# Designing a nanobody against a Providencia LysR substrate-binding domain

The target is a LysR substrate-binding domain-containing protein from Providencia.

Target sequence: MALRRNDFKWNDNIHSTRICAERMGVVKRVDDTPYQRMNLLTPSSRPTVWETWQSRTGVNLQGNKRINFEHFYLCLQAALAGQGIAMASFLMVADEIKSGQLMAPEGFIEDGSAYYILAPKMLNTHSAGGIFMEWLIENVNQSLQLTQ

Starting nanobody, numbered sequentially along the chain: QVQLVESGGGSVQAGGSLRLSCAASGTTNFLVIVGWFRQAPGKEREGVAALRIRRGKTYYADSVKGRFTVSLDNAKNTVYLQMNSLKPEDTALYYCAATVFFSPDALSEELYQYWGQGTQVTVSA

Predicted complex (target, then binder):
């Protein structure tokens, strides 16, 4: 069982359950600094993330300094410290948004992809995997609701 | 954590004006769009107006353009809906709603996560 975005093709024999849309946004520490001139905190695994977002939104960040990090989590830590802006999935930063540690000046925008649970074909019987899937769906829905 | 409370509803004759208020409390600095929705008896809830907070961009349903204006008072954490030239078909329960998401379709109900309880507006002929 795996939780994956549909940004790649998988085998037609794999069972998939759609959980929710992907929503991406620029995030920064909560303060009065305008984000448009801030450094672009860039994960090595996704070096084109800023070009993609600029193309989708029309916001111009050409010329902003890029600071490379090996992993997204380091980009997030740097954003929390006020060192720049990071490109984040809403689900990855929902807690920091709710607590007021981060803000998304442009909001989170659907990119056309979605999160799926991937599993081999189910053979029968109730399973720990099925119980976990229901728990995960409920927790994702609660995060998206942002309600009490 | 975020609570939205509408006020300013009431009864008015056609041609009159009302101003609705949506007071937001709690941690609100992450909100991106505040919208106004309405539901007339026996009808589906529909989007009326929306404000993209930091951009100042406004969105209006065709049925209210030129008559309704949405605005923000940052100091009071309050969004207003000024309703002018009111018509009997504007009679509805009006809801304030908010979201952290952005879509060009800002009047779509599915975009919104936070909802108030509503305030009644009644416009008599």

None of these binders has been made or tested, and every structure and binding effect is a prediction.

## 1. Arg54→Lys and Phe101→Trp

With these two substitutions in the nanobody, computed binding goes down sharply, and no reliable pose emerges. Arg54 in CDR2 originally rests on the target's Met103, while Phe101 in CDR3 sits against its Arg23, Phe90 and Phe108. Tryptophan may be too bulky there, though lysine could share the blame. The starting design remains the running best.

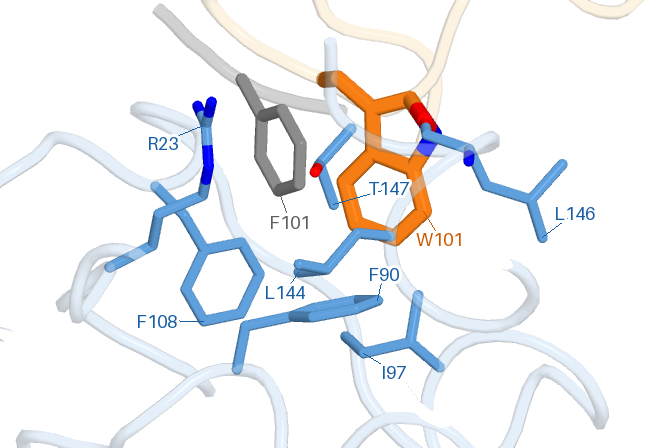
Phe101→Trp near Arg23, Phe90 and Phe108, with the old side chain gray, the new one orange and target residues blue. Each close-up shows one of several predicted models, with close polar atoms joined by dashes; the description keeps to bonds found in a majority of the models.

## 2. Arg52→Gln and Phe101→Tyr

This variant is far less likely to bind, by the model, which cannot place it confidently. Arg52 in CDR2 normally makes a salt bridge to the target's Glu106 and a hydrogen bond to its backbone. Glutamine lacks the necessary charge, and tyrosine brings a hydroxyl into largely nonpolar surroundings. Either could matter.

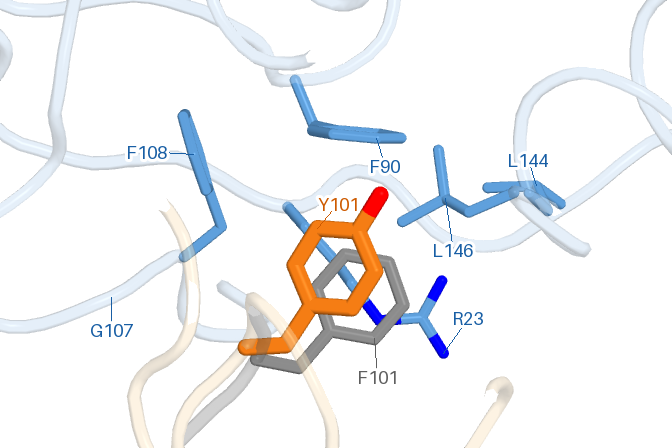
Phe101→Tyr laid onto the earlier pose, beside target Arg23, Phe90 and Phe108.

## 3. Thr27→Gly and Tyr114→His

The pair is predicted to be harmful. In CDR3, histidine keeps tyrosine's contact with the target's Leu146 but loses the hydrogen bond to its backbone. Glycine gives up CDR1's faint touch on target Ser99 and Gly100, and the binder's Val100 parts from target Phe90.

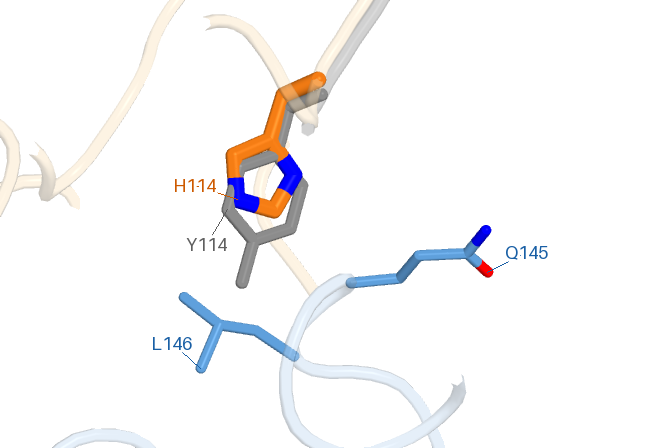
Tyr114→His beside target Gln145 and Leu146.

## 4. Asn29→Arg and Arg55→Tyr

Predicted affinity rises. In CDR1, Arg29 keeps asparagine's contact with target Val30 and adds a salt bridge to Asp32. In CDR2, Tyr55 trades a salt bridge with target Glu106 for a hydrogen bond and packing, while neighboring Arg54 takes up a bridge to Glu106 and reaches Tyr35. Pairing arginines with both acidic spots plausibly explains the gain. This becomes the running best.

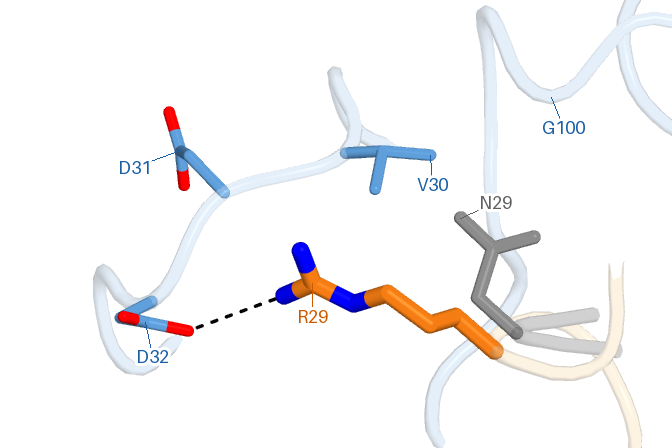
Asn29→Arg beside target Val30, Asp31 and Asp32.

## 5. Phe30→Val, Arg54→Asn and Leu111→Ile

The predicted effect is positive. The binder's smaller Val30 still touches target Ile97. Asn54 gives up arginine's packing and salt bridge for a hydrogen bond to the backbone of target Pro105, and CDR3 position 111 stays off the interface.

Elsewhere, the binder's Gln1, Thr27 and Val100 gain contacts with target Lys98, Gly100 and Ile97, respectively. Less bulk in CDR1 may let the nanobody settle closer. All three substitutions carry forward.

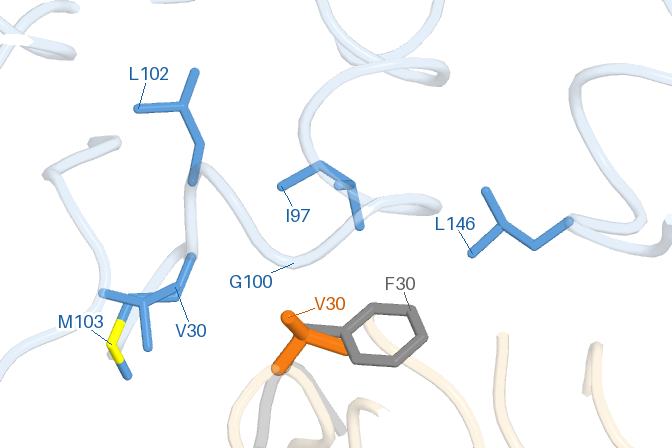
Phe30→Val near target Ile97 and Met103.

## 6. Arg52→His and Gln113→Glu

Predicted affinity falls steeply, leaving no dependable pose. Mostly neutral histidine is a poor substitute in Arg52's salt bridge to target Glu106. In CDR3, Gln113 lies along target Gln145 and Leu146 and hydrogen-bonds to the backbone of Leu144. Glutamate has a similar shape, but its side chain cannot donate a hydrogen bond.

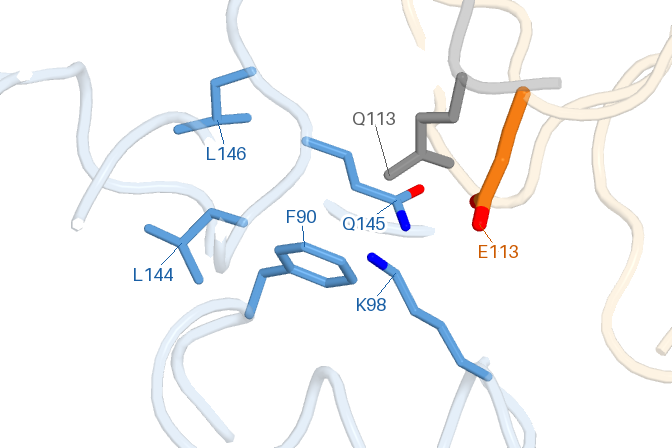
Gln113→Glu near target Leu144, Gln145 and Leu146.

## 7. Arg29→Gly, Tyr55→Pro and Phe102→Thr

Computed binding goes down. Gly29 abandons target Val30, Asp31 and Asp32 and only grazes Met103. Pro55 lets go of target Glu106, and Asn54 loses its hydrogen bond too. In CDR3, Thr102 preserves the backbone pairing with target Phe108 and adds another hydrogen bond there, but loses phenylalanine's packing on Ile109. One new bond apparently cannot offset so many losses.

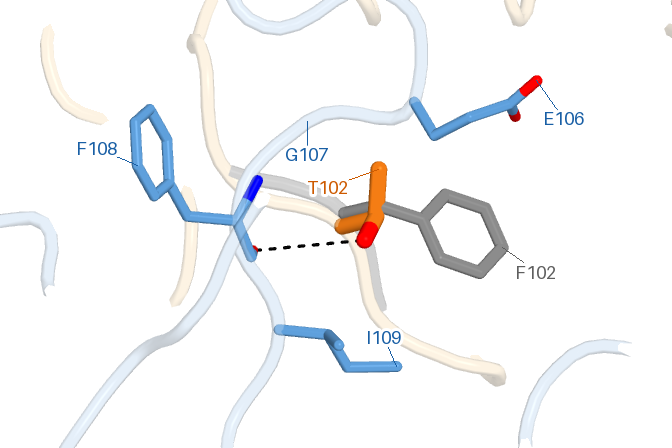
Phe102→Thr beside target Phe108 and Ile109.

## 8. Val100→Phe and Gln113→Gly

These substitutions are predicted to be very harmful. Like valine, the binder's Phe100 touches target Phe90, Ile97, Phe108 and Leu146 and keeps the backbone bond to Phe108. Gly113 exchanges glutamine's contacts for a backbone bond to target Thr147, while Gln1 loses its bond to Lys98. Crowding at 100 or the missing glutamine could be responsible, but the contacts alone do not explain so large a drop.

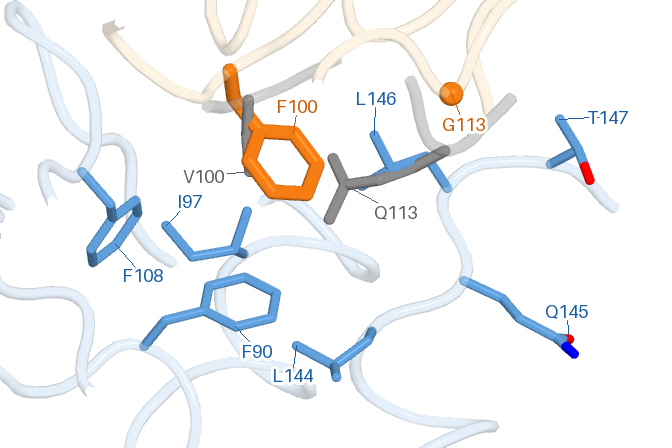
Val100→Phe and Gln113→Gly among target Phe90, Ile97, Phe108 and Leu146.

## 9. Asn54→Trp, Phe102→Thr and Gln113→Tyr

By the model, the result is much less likely to bind, and its position is uncertain. Large rings replace two amides that hydrogen-bond to the target backbone at Pro105 and Leu144, while threonine removes the ring resting on Ile109. The effects cannot be separated.

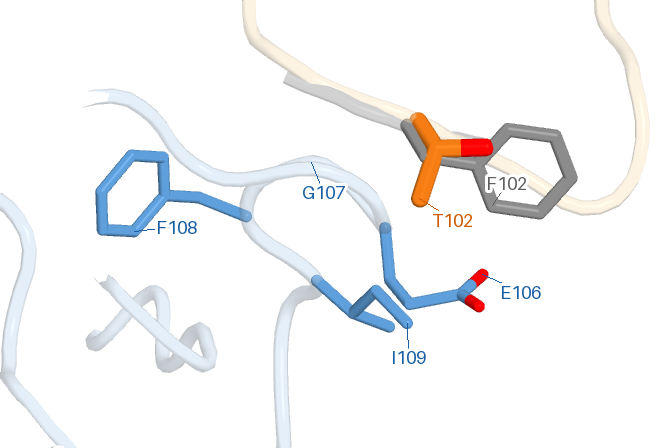
Phe102→Thr near target Gly107, Phe108 and Ile109.

## 10. Arg29→Ile, Asn54→Asp and Phe102→Ile

The predicted effect is strongly negative, with no convincing complex. Ile29 cannot form arginine's salt bridge to target Asp32, and Asp54 brings negative charge toward target Glu106. Both shifts seem ill suited to an acidic surface. Ile102 stays hydrophobic, and its contribution is unclear.

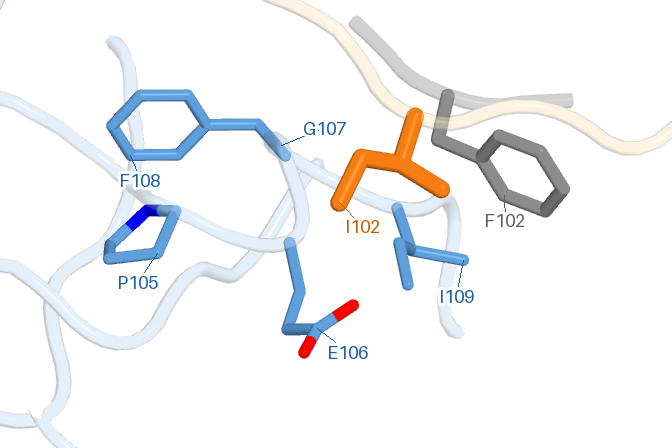
Phe102→Ile laid onto the earlier pose, beside target Phe108 and Ile109.

## 11. Arg29→Phe, Val30→Pro and Ile33→Pro

Computed binding goes down a long way, and the model finds no settled pose. Phenylalanine removes the charge facing target Asp32. One proline replaces the valine touching target Ile97, and the other an isoleucine with no stable target contact. Proline restricts the backbone, so the two may distort CDR1.

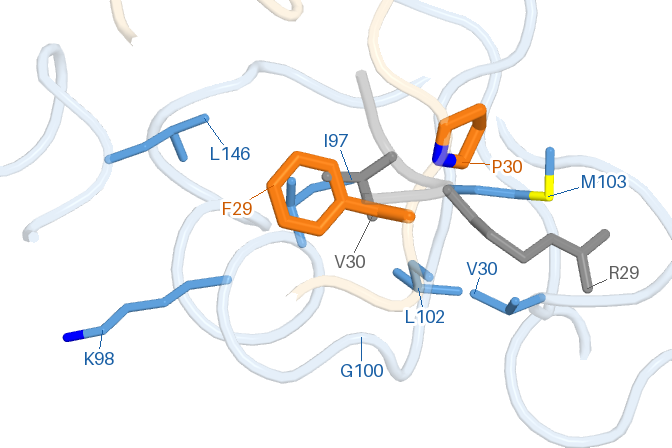
Arg29→Phe and Val30→Pro near target Val30, Ile97 and Met103.

## 12. Arg52→Leu, Phe102→Ile and Tyr114→Pro

Predicted affinity falls. Leu52 loses both of arginine's links to target Glu106, and the binder's Val100 slips off Ile97. Ile102 keeps its contacts with target Phe108 and Ile109 and adds Gly107, while Pro114 retains Leu146 and adds Thr147. Since both CDR3 replacements stay engaged, the lost arginine is the likeliest cause.

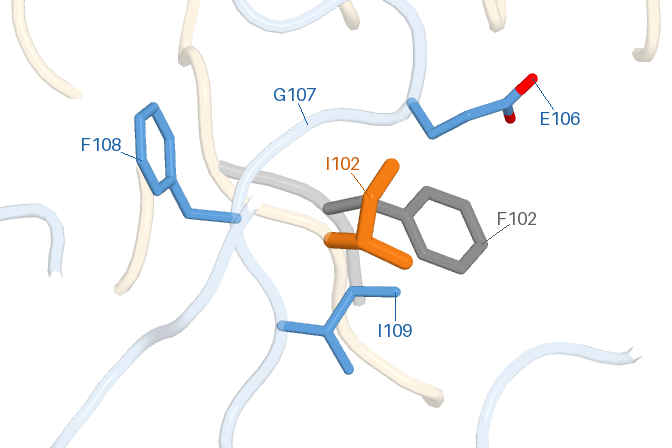
Phe102→Ile beside target Gly107, Phe108 and Ile109.

## 13. Val30→Thr, Asn54→Arg and Phe102→Tyr

This combination is predicted to be helpful. The binder's residue 30 shifts from target Ile97 to Met103. Arg54 gives up asparagine's backbone hydrogen bond but regains packing on target Tyr35 and Pro105 and the salt bridge to Glu106. Tyr102 makes the same contacts as phenylalanine. The restored charge pair may contribute, though no substitution is isolated. This is the new running best.

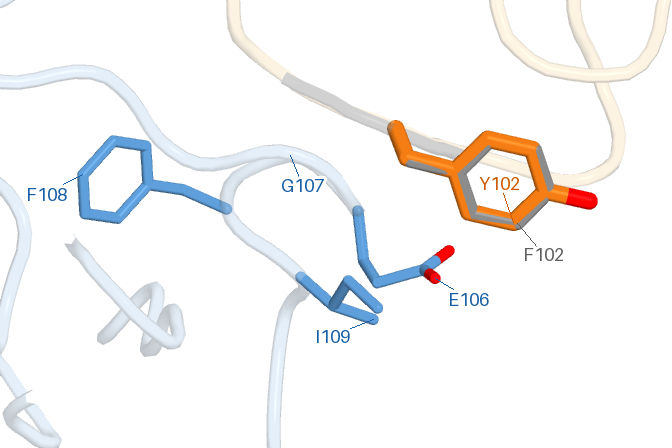
Phe102→Tyr beside target Phe108 and Ile109.

## 14. Thr30→Asn and Phe101→Leu

Here computed binding goes down sharply. Asn30 keeps target Met103 and adds hydrogen bonds to the backbone of Ile97 and Leu102. Leu101 still meets target Arg23, Phe90 and Phe108 but no longer reaches Leu146, which phenylalanine touches in the running best. The binder's Glu110 also comes close to the target's own Glu110. A less filled hydrophobic site and charge repulsion may outweigh the new bonds.

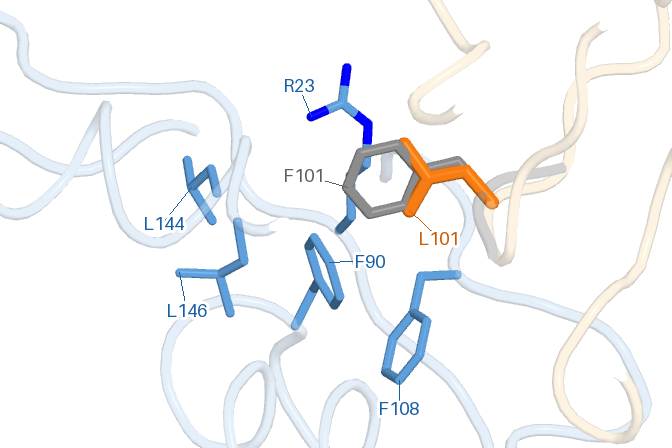
Phe101→Leu among target Arg23, Phe90, Phe108 and Leu146.

## 15. Arg54→His, Tyr102→Val and Tyr114→Ser

Together these are predicted to be harmless. His54 loses arginine's contacts, Val102 keeps tyrosine's, and Ser114 only brushes the target, as Tyr114 now does. Phe101 leaves target Leu146, but the binder's Val2 pairs with that residue's backbone, Gln1 reaches Gln148, and Arg52 regains its bond to the Glu106 backbone. These gains may compensate, suggesting Arg54 is replaceable. The running best stays.

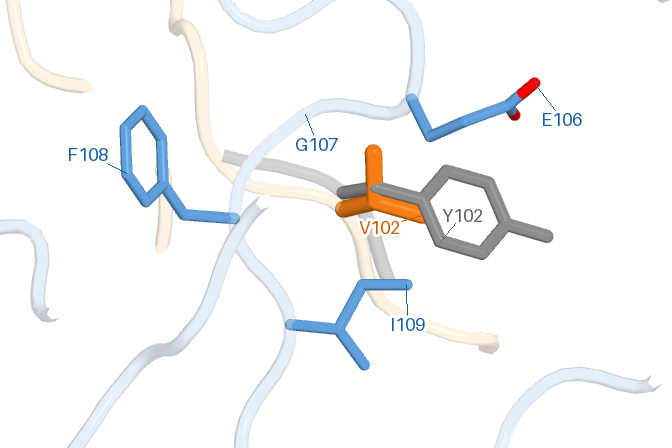
Tyr102→Val beside target Phe108 and Ile109.

## 16. Thr27→Ser, Glu110→Leu and Tyr114→Val

Predicted affinity holds about level. Ser27 keeps threonine's hydrogen bond to the target's Lys98 backbone but loses packing on Ser99 and Gly100. Leu110 drops a marginal touch on target Leu146, while Val114 settles on Leu146 and Thr147. The binder's Gln1 and Val2 again gain contacts as Phe101 leaves Leu146, so losing that contact alone seems tolerable. Nothing carries forward.

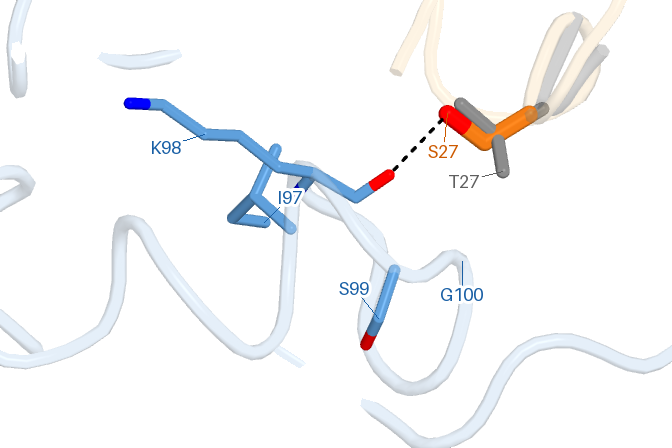
Thr27→Ser near target Lys98, Ser99 and Gly100.

## 17. Val100→Tyr and Phe101→Gln

The predicted effect is severely negative, and no trustworthy pose remains. The original residues both press on target Phe90 and Phe108. Tyrosine probably crowds valine's space, while polar glutamine is a poor stand-in for a ring against this greasy patch.

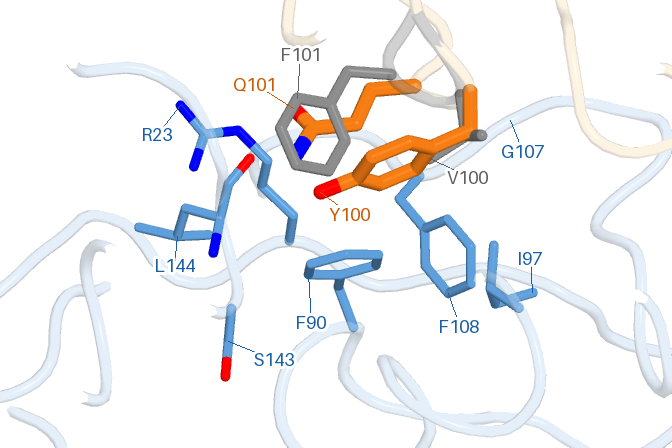
Val100→Tyr and Phe101→Gln laid onto the earlier pose, near target Phe90, Ile97 and Phe108.

## 18. Tyr55→Phe, Val100→Leu and Tyr112→Phe

The model makes this variant far less likely to bind and cannot position it reliably. Phe55 lacks the hydroxyl for hydrogen bonding to target Glu106. Leucine is longer than valine and may fit poorly among target Phe90, Ile97 and Phe108. Tyr112 in CDR3 only skims the target, though it could support the loop. Even conservative swaps can be costly together.

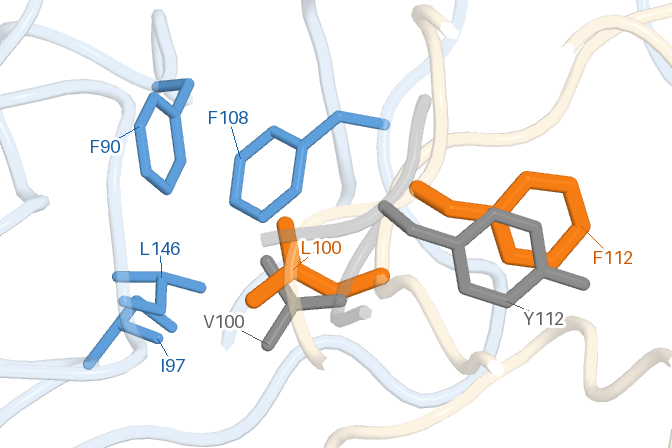
Val100→Leu and Tyr112→Phe near target Phe90, Ile97, Phe108 and Leu146.

## What this target wants from a binder

The best design overall is variant 13, with a confidently modelled interface and much better predicted binding than the start. It carries Asn29→Arg, Phe30→Thr, Arg55→Tyr, Phe102→Tyr and Leu111→Ile, with position 54 back at arginine.

Final sequence: QVQLVESGGGSVQAGGSLRLSCAASGTTRTLVIVGWFRQAPGKEREGVAALRIRYGKTYYADSVKGRFTVSLDNAKNTVYLQMNSLKPEDTALYYCAATVFYSPDALSEEIYQYWGQGTQVTVSA

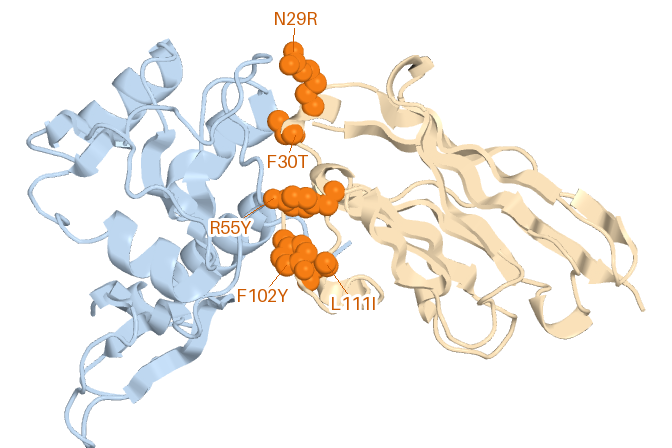
The final complex, with the target pale blue, the binder pale orange and side chains that differ from the start as orange spheres.

At the center, the predictions favor a compact valine at binder position 100 and phenylalanine at 101, covering the hydrophobic patch around target Phe90 and Phe108. Every variant altering either does much worse, although always alongside another substitution. Positions 100 and 102 pair with the Phe108 backbone, and 102 accepts phenylalanine, tyrosine or valine against Ile109.

Around that center, they favor positive charges and hydrogen-bond donors: Arg29 for target Asp32, Arg52 and Tyr55 for Glu106, and Gln113 for the Leu144 backbone. A small valine or threonine suits binder position 30. Position 54 can be arginine, asparagine or histidine, and 114 is flexible once it sits at the rim.

The predictions argue against extra bulk at 100, replacing Phe101, removing the charge at 29 or 52, placing acidic residues near the target's acidic ones, and putting prolines into the contact loops.